# Designing a minibinder against a Sulfurimonadaceae nuclease-domain protein

The target was the Phage-Barnase-EndoU-ColicinE5/D-RelE like nuclease 3 domain-containing protein from Sulfurimonadaceae, or possibly one domain of it.

Target sequence: MPKQLICDLMKVALSDSRSQDYITFPLHEKCIRRVHAILNLNLTGYQCYIHCNDIRHVYNRHPLDHHYLCYIPDILKNFNRIEKENTTDRRTGKSQLVYKFYKKYNGNVVKLVKVRVHQDKTINLKTLFTIGDEGQ

Starting binder sequence: MSLIAALREKARRGEPPTNETRVRQYDAVRRLRRGGLSDREVRELIRLARAVDRDPRHQRDFIAALERAQRAVARRRARQ

The predicted pose of the binder on its target:
């Protein structure tokens, strides 16, 4: 199931820094329905895409948060809030549209940031971290 | 089940913590940081937690360190 696939990929990403593995899985119908209702965005037929490099980015940048990566399917299905935002990609300096999913877990808010890639019909992991007293 | 009890049970059985337990483990470190644990102490807990990620035999070391950190934060609160 998607959760276990992500947990398994995380083990690969963290044990082999050279790994270029990725997974895809279809979005749950509830996610598609809710995103359409809130943002008027049609994600029918889209796949969630997660690459080892994105996992390593989260692990290195957000050292207390990376185990929440396994919860991406739950966040996508059961988020408390979703937003879209134009932001600047630090690597390229170019504008990109991101989709921010927020879900509460035991007093922490987990923020999942996705980029839609229309050509590939994917929503790609950009980053994930918690929001709390630490600011963000 | 309490976090410490869950961690001890897995350590007793020689088994790695579940992902759910790992989330709770790192949440506990985050709470200690908010409670006044120093950046150096937080980095040490992260180091030990990462050692458990690679090899569950380090779990007892992490549990001991976590309990020490909880006591340190409690002492700080008592002194105000």

All structures and binding effects described here came from computation, not from experiment.

1. The V23I variant was predicted to bind less strongly than the reference, meaning the best design so far, here the starting binder. V23, in the binder's second helix, lay against target H67 and Y68. Isoleucine kept both contacts and reached target Y71, but binder N19 lost its packing on target C7 and C70, and binder D53 lost its hydrogen bond to target H67. The extra carbon may have nudged the surrounding interface out of place. V23 was retained.

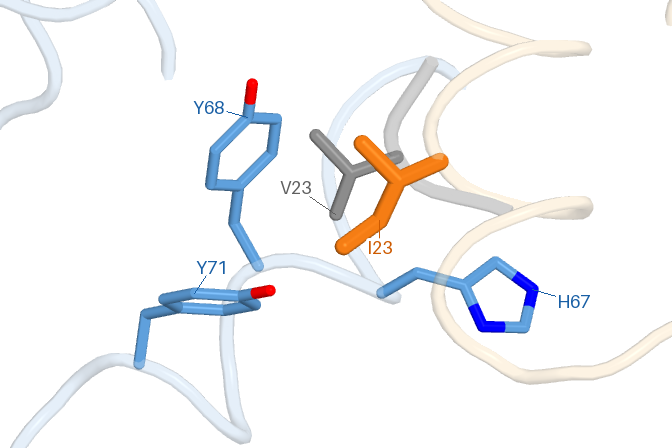
V23I beside target H67, Y68 and Y71, with the old side chain gray, the new one orange and the target's residues blue. Throughout, dashed lines are the polar contacts of just the one model drawn; the text follows the consensus of the predictions, so the two can differ.

2. With R22T and R50K together, the predicted interface was far worse than that of the reference, and no reliable binding arrangement emerged. Binder R22, in helix 2, had rested on target H67. Binder R50, in helix 3, had packed against target Y59 and hydrogen-bonded to both its backbone and its side chain. Threonine is much shorter than arginine, and lysine keeps the charge but lacks the flat, multi-donor guanidinium group. Either change could have been responsible, and neither was kept.

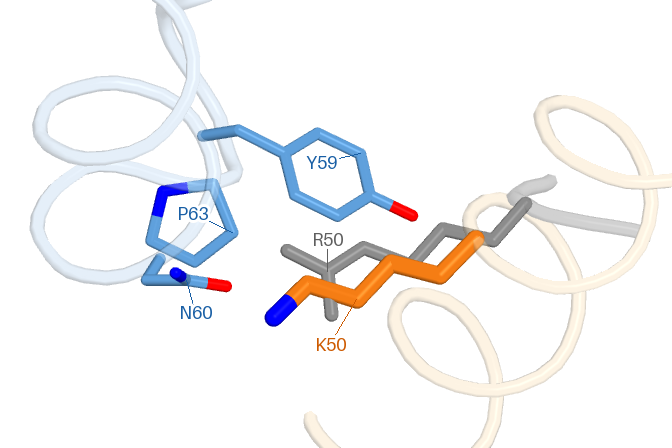
R50K shown with target Y59, N60 and P63.

3. When introduced into this binder, R30E was predicted to impair binding severely, leaving the complex without a dependable model. R30, in helix 2, had formed a salt bridge with target D65, hydrogen-bonded to target T130 and the L64 backbone, and packed against L64 and T130. Glutamate cannot donate those hydrogen bonds and would bring a negative charge toward D65, which plausibly explained the loss. R30 stayed.

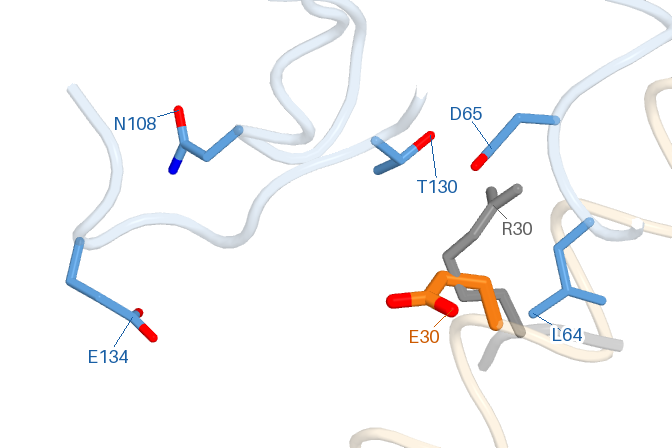
R30E among target L64, D65, N108, T130 and E134.

4. The V23L variant's predicted affinity for the target decreased. Like isoleucine, leucine preserved the packing on target H67 and Y68 and added Y71, although this time no contacts were lost elsewhere. The contacts alone did not explain the decline, but they showed that touching more of the target need not mean fitting it better. The reference kept valine.

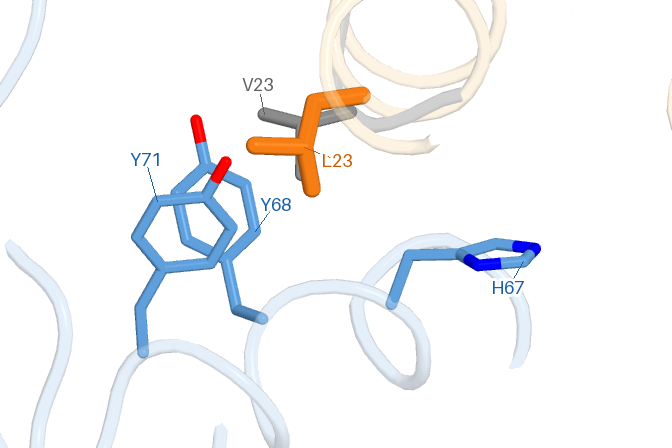
V23L next to target H67, Y68 and Y71.

5. The Y26N variant was expected to bind far less strongly, and it could not be placed on the target with confidence. Binder Y26, in the middle of helix 2, had lain across target L64, H66 and H67, where a loop runs into a helix. An aromatic ring offers a broad surface to leucine and histidine side chains, and a small polar amide presumably could not cover the same patch. The change was discarded.

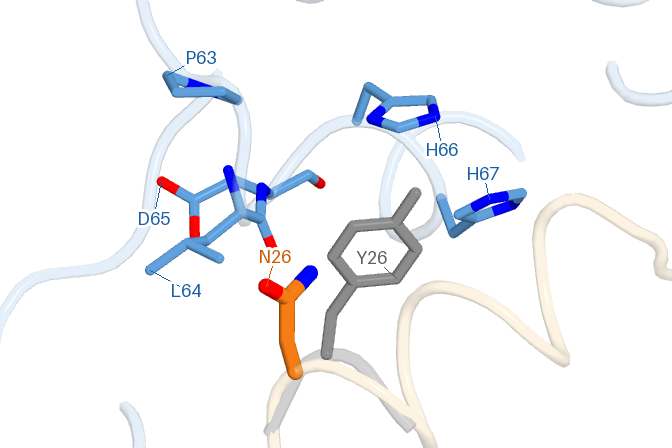
Y26N, laid onto the earlier design's pose, with target P63, L64, D65, H66 and H67.

6. For Y26L combined with D27F, the modelled interface was much poorer than the reference's, again with no trustworthy placement. Leucine kept binder position 26 hydrophobic but removed the ring that had covered target L64, H66 and H67. Next door, phenylalanine replaced a carboxylate that had hydrogen-bonded to target Y68 and N108 with a bulky, nonpolar group. The two effects could not be separated, so this variant did not establish whether leucine alone would be tolerated. Both changes were dropped.

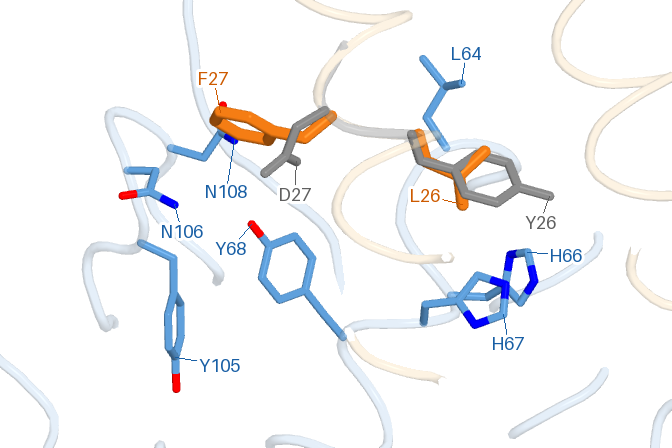
Y26L and D27F, laid onto the earlier design's pose, near target L64, H66, H67, Y68 and N108.

7. Introducing V23Y was predicted to weaken binding greatly, and no convincing complex was obtained. Valine had sat against target H67 and Y68, where even slightly larger side chains had fared worse. A tyrosine ring was probably too bulky to fit between binder helix 2 and this target helix. Valine remained in place.

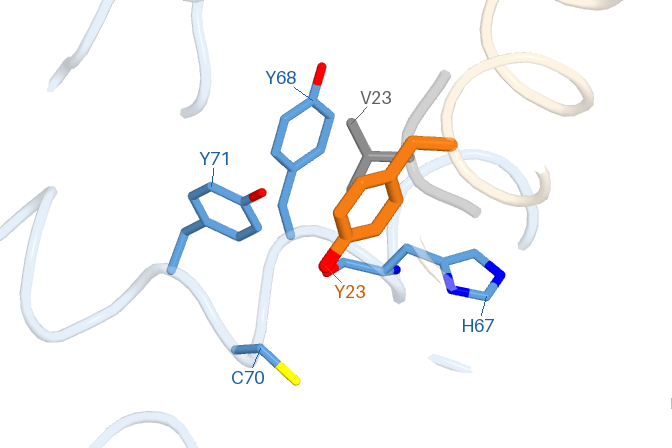
V23Y with target H67, Y68, C70 and Y71.

8. With I4R and V23A, the computed affinity fell sharply, and the binder's position on the target became uncertain. Binder I4, in helix 1, had no consistent contact with the target, though a charge there could have disturbed the binder's own fold. Alanine at position 23 would offer less surface to target H67 and Y68. Underfilling that site was a reasonable explanation, but an unproven one because the changes came together. Neither was carried forward.

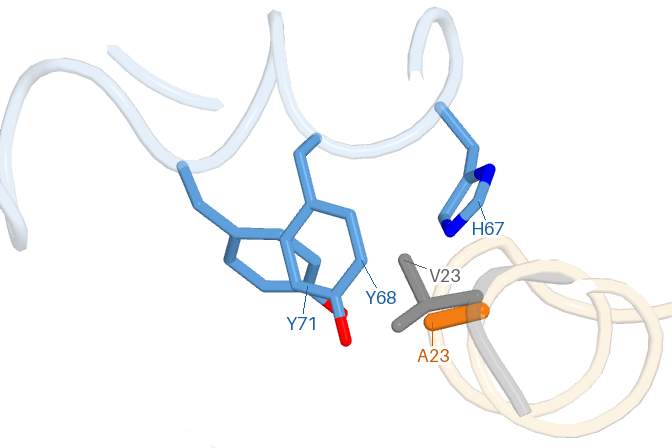
V23A facing target H67, Y68 and Y71.

9. The variant with N19H and D27E was predicted to bind far more strongly. Binder N19, near the start of helix 2, had packed on target C7 and C70 and hydrogen-bonded to the backbone and side chain of H67. Histidine gave up the side-chain bond but kept the rest, and added packing on target H67 and Y71. At binder position 27, glutamate traded aspartate's hydrogen bonds to target Y68 and N108 for packing on Y68 and a salt bridge with K111, while lying near the negative charge of D65. Both larger side chains may have contributed through their added reach. This variant became the reference.

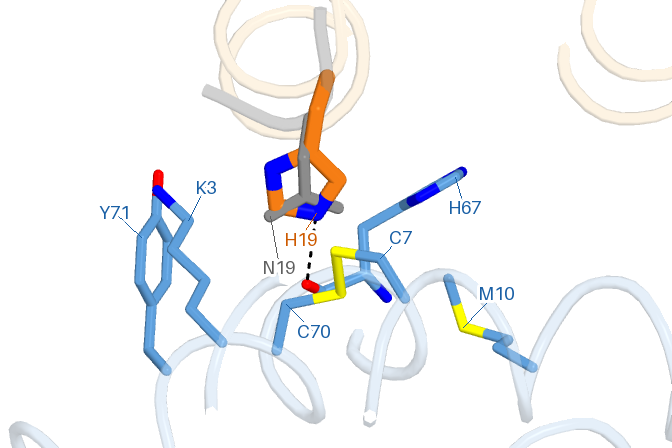
N19H surrounded by target K3, C7, M10, H67, C70 and Y71.

10. The interface predicted for R33M was far worse than that of the new reference, with no well-defined binding arrangement. Binder R33, in helix 2, had only grazed target L64, so its contacts did not account for so large an effect. Its positive charge may have mattered near an acidic part of the target, or it may have supported the binder's own structure. Arginine was retained.

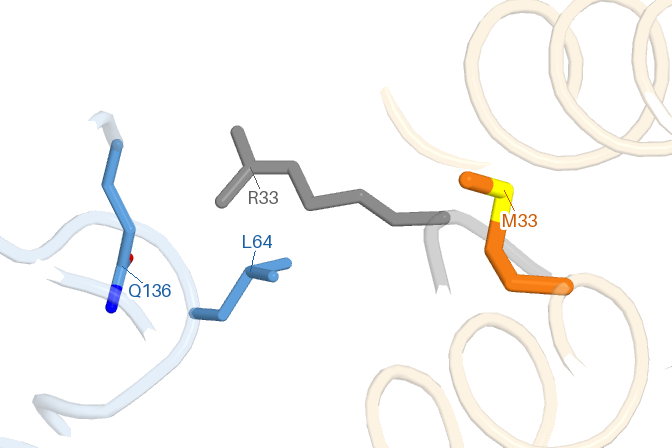
R33M, laid onto the earlier design's pose, with target L64 and Q136.

11. When introduced into the reference, H19N was predicted to impair binding. This reversal restored the original asparagine while leaving E27 in place. Asparagine regained the hydrogen bond to the target H67 side chain but lost the packing on H67 and Y71, and binder I46 lost contact with target P63. The comparison isolated a benefit of histidine over asparagine, and suggested that wider packing was worth more here than that one hydrogen bond. The reference kept H19.

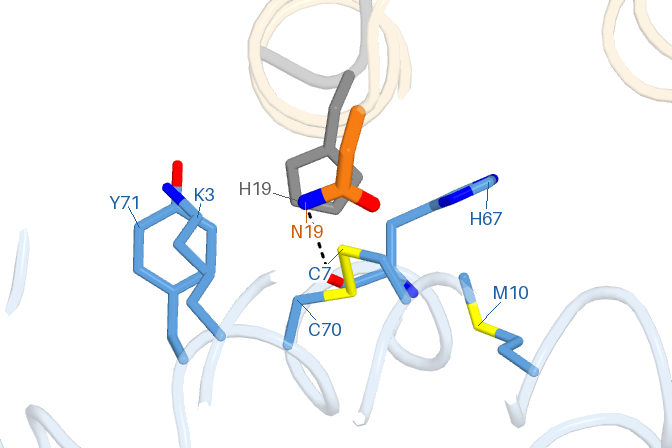
H19N amid target K3, C7, M10, H67, C70 and Y71.

12. The predicted affinity of the variant with R8E and V23I decreased greatly. Binder position 8, in helix 1, made no persistent target contact with either side chain. Isoleucine again added target Y71 to H67 and Y68, while binder E27 gained a hydrogen bond to Y68 and no longer lay close to target D65. These seemingly helpful shifts did not explain the result. V23I had been unfavorable in the starting binder, but the charge reversal could also have contributed. Both changes were set aside.

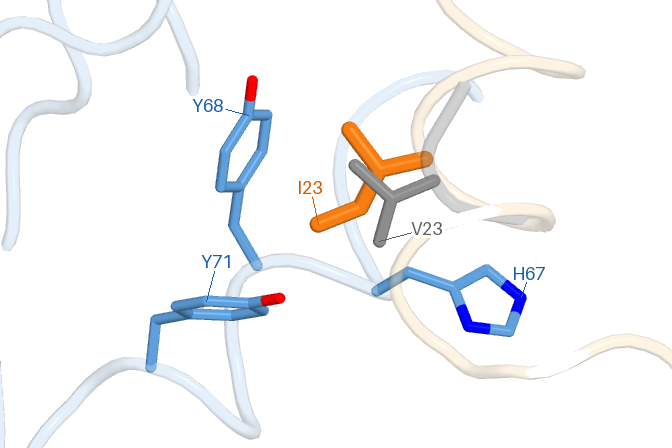
V23I alongside target H67, Y68 and Y71.

13. The H19Q variant was predicted to bind more strongly. Glutamine kept histidine's packing on target C7, H67, C70 and Y71 and its hydrogen bond to the H67 backbone. It also reached target K3 and restored the hydrogen bond to the H67 side chain. An amide on a longer, more flexible stem appeared to combine the hydrogen bonding of asparagine with the coverage of histidine. The design with Q19 and E27 became the reference.

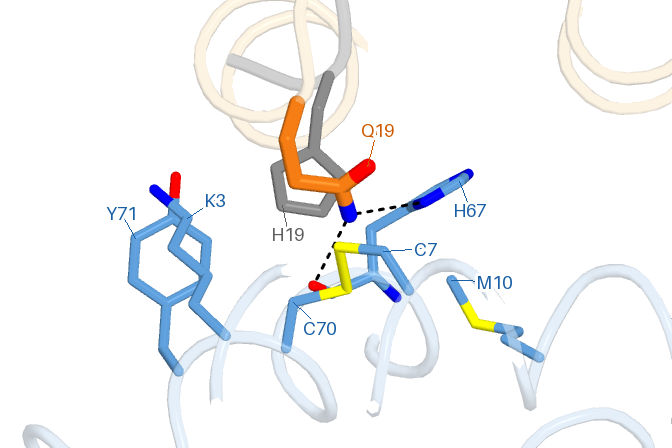
H19Q with target K3, C7, M10, H67, C70 and Y71.

14. For V29E, the computed interface was much worse than that of the reference, and the complex could not be modelled reliably. Binder V29, in helix 2, had packed against target L64, as had binder Y26, R30 and I46. Glutamate would place a charge in this largely nonpolar cluster, where shedding its bound water would probably be costly. V29 stayed.

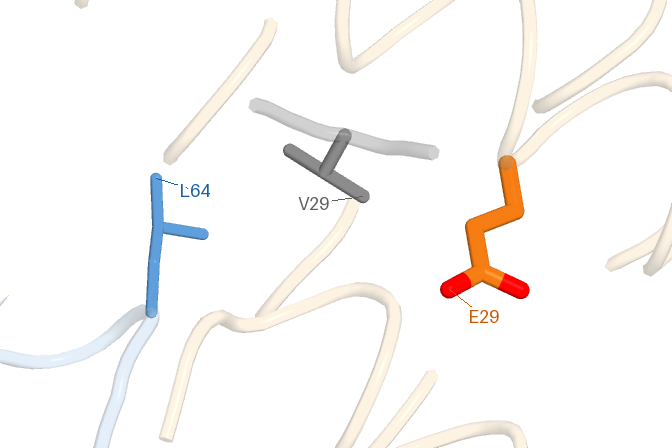
V29E, laid onto the earlier design's pose, beside target L64.

15. Introducing E27T was predicted to impair binding substantially. Glutamate had packed on target Y68 and paired with K111, whereas threonine only brushed Y68 and N108. Binder Q19 also lost contact with target K3. Neither removing the like charge near target D65 nor a new hydrogen bond from binder R31 to the target N106 backbone made up for this. The result suggested that position 27 benefited from length, negative charge or both, and E27 was kept.

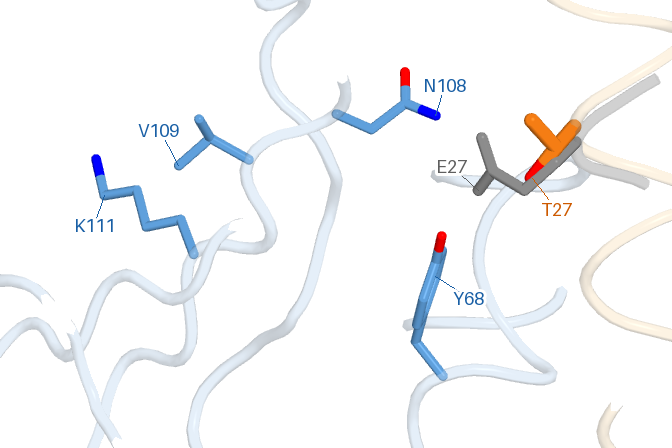
E27T near target Y68, N108, V109 and K111.

16. With Q19M and V23L, the modelled affinity dropped steeply. Methionine at binder position 19 touched only target Y71, losing the packing on K3, C7, H67 and C70 and the hydrogen bonds to H67. Leucine at position 23 contacted target H67, Y68 and Y71, as valine did in this reference. The loss of the polar amide was a likely cause, but V23L had been unfavorable by itself earlier, so the effect could not be assigned to one change. Neither was adopted.

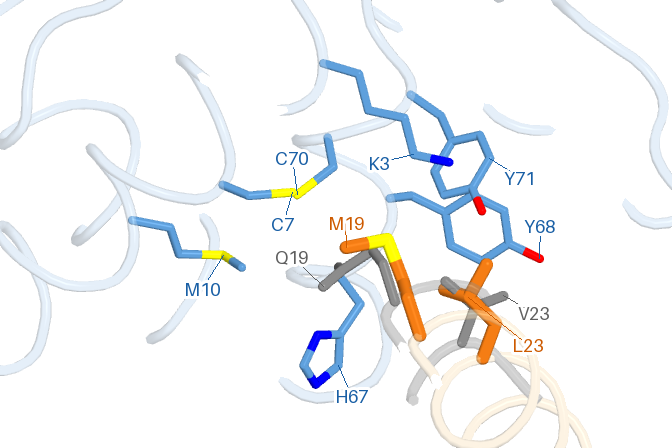
Q19M and V23L with target K3, C7, H67, Y68, C70 and Y71.

The best design overall was variant 13, which differed from the starting binder by N19Q and D27E. It was predicted to bind far more strongly than the start, and its interface was modelled with confidence.

Final binder sequence: MSLIAALREKARRGEPPTQETRVRQYEAVRRLRRGGLSDREVRELIRLARAVDRDPRHQRDFIAALERAQRAVARRRARQ

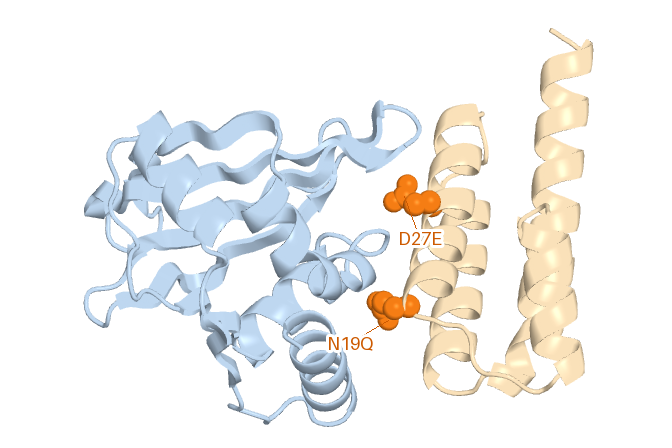
The whole final complex, with the target pale blue, the binder pale orange and the side chains that differ from the start as orange spheres.

For this target, the predictions favored a binder whose second helix lay along target L64 to Y71. Binder position 19 did best with a long polar side chain, glutamine, that packed broadly and hydrogen-bonded to target H67. Position 23 favored the compact valine against target H67 and Y68. Aromatic Y26 and nonpolar V29 covered the patch around target L64. Position 27 suited glutamate, which reached target K111, and position 30 suited arginine, which in the final model paired with target D65 and D133. Binder R33 was also worth keeping, and it too formed a salt bridge with D133 in that model. Binder R22, I46, R50 and D53 completed the interface with target Y59, P63, L64 and H67, though none was tested alone.

The predictions argued against enlarging binder position 23, putting a small polar residue at 26 or 27, placing a negative charge at 29 or 30, and exchanging R33 for methionine.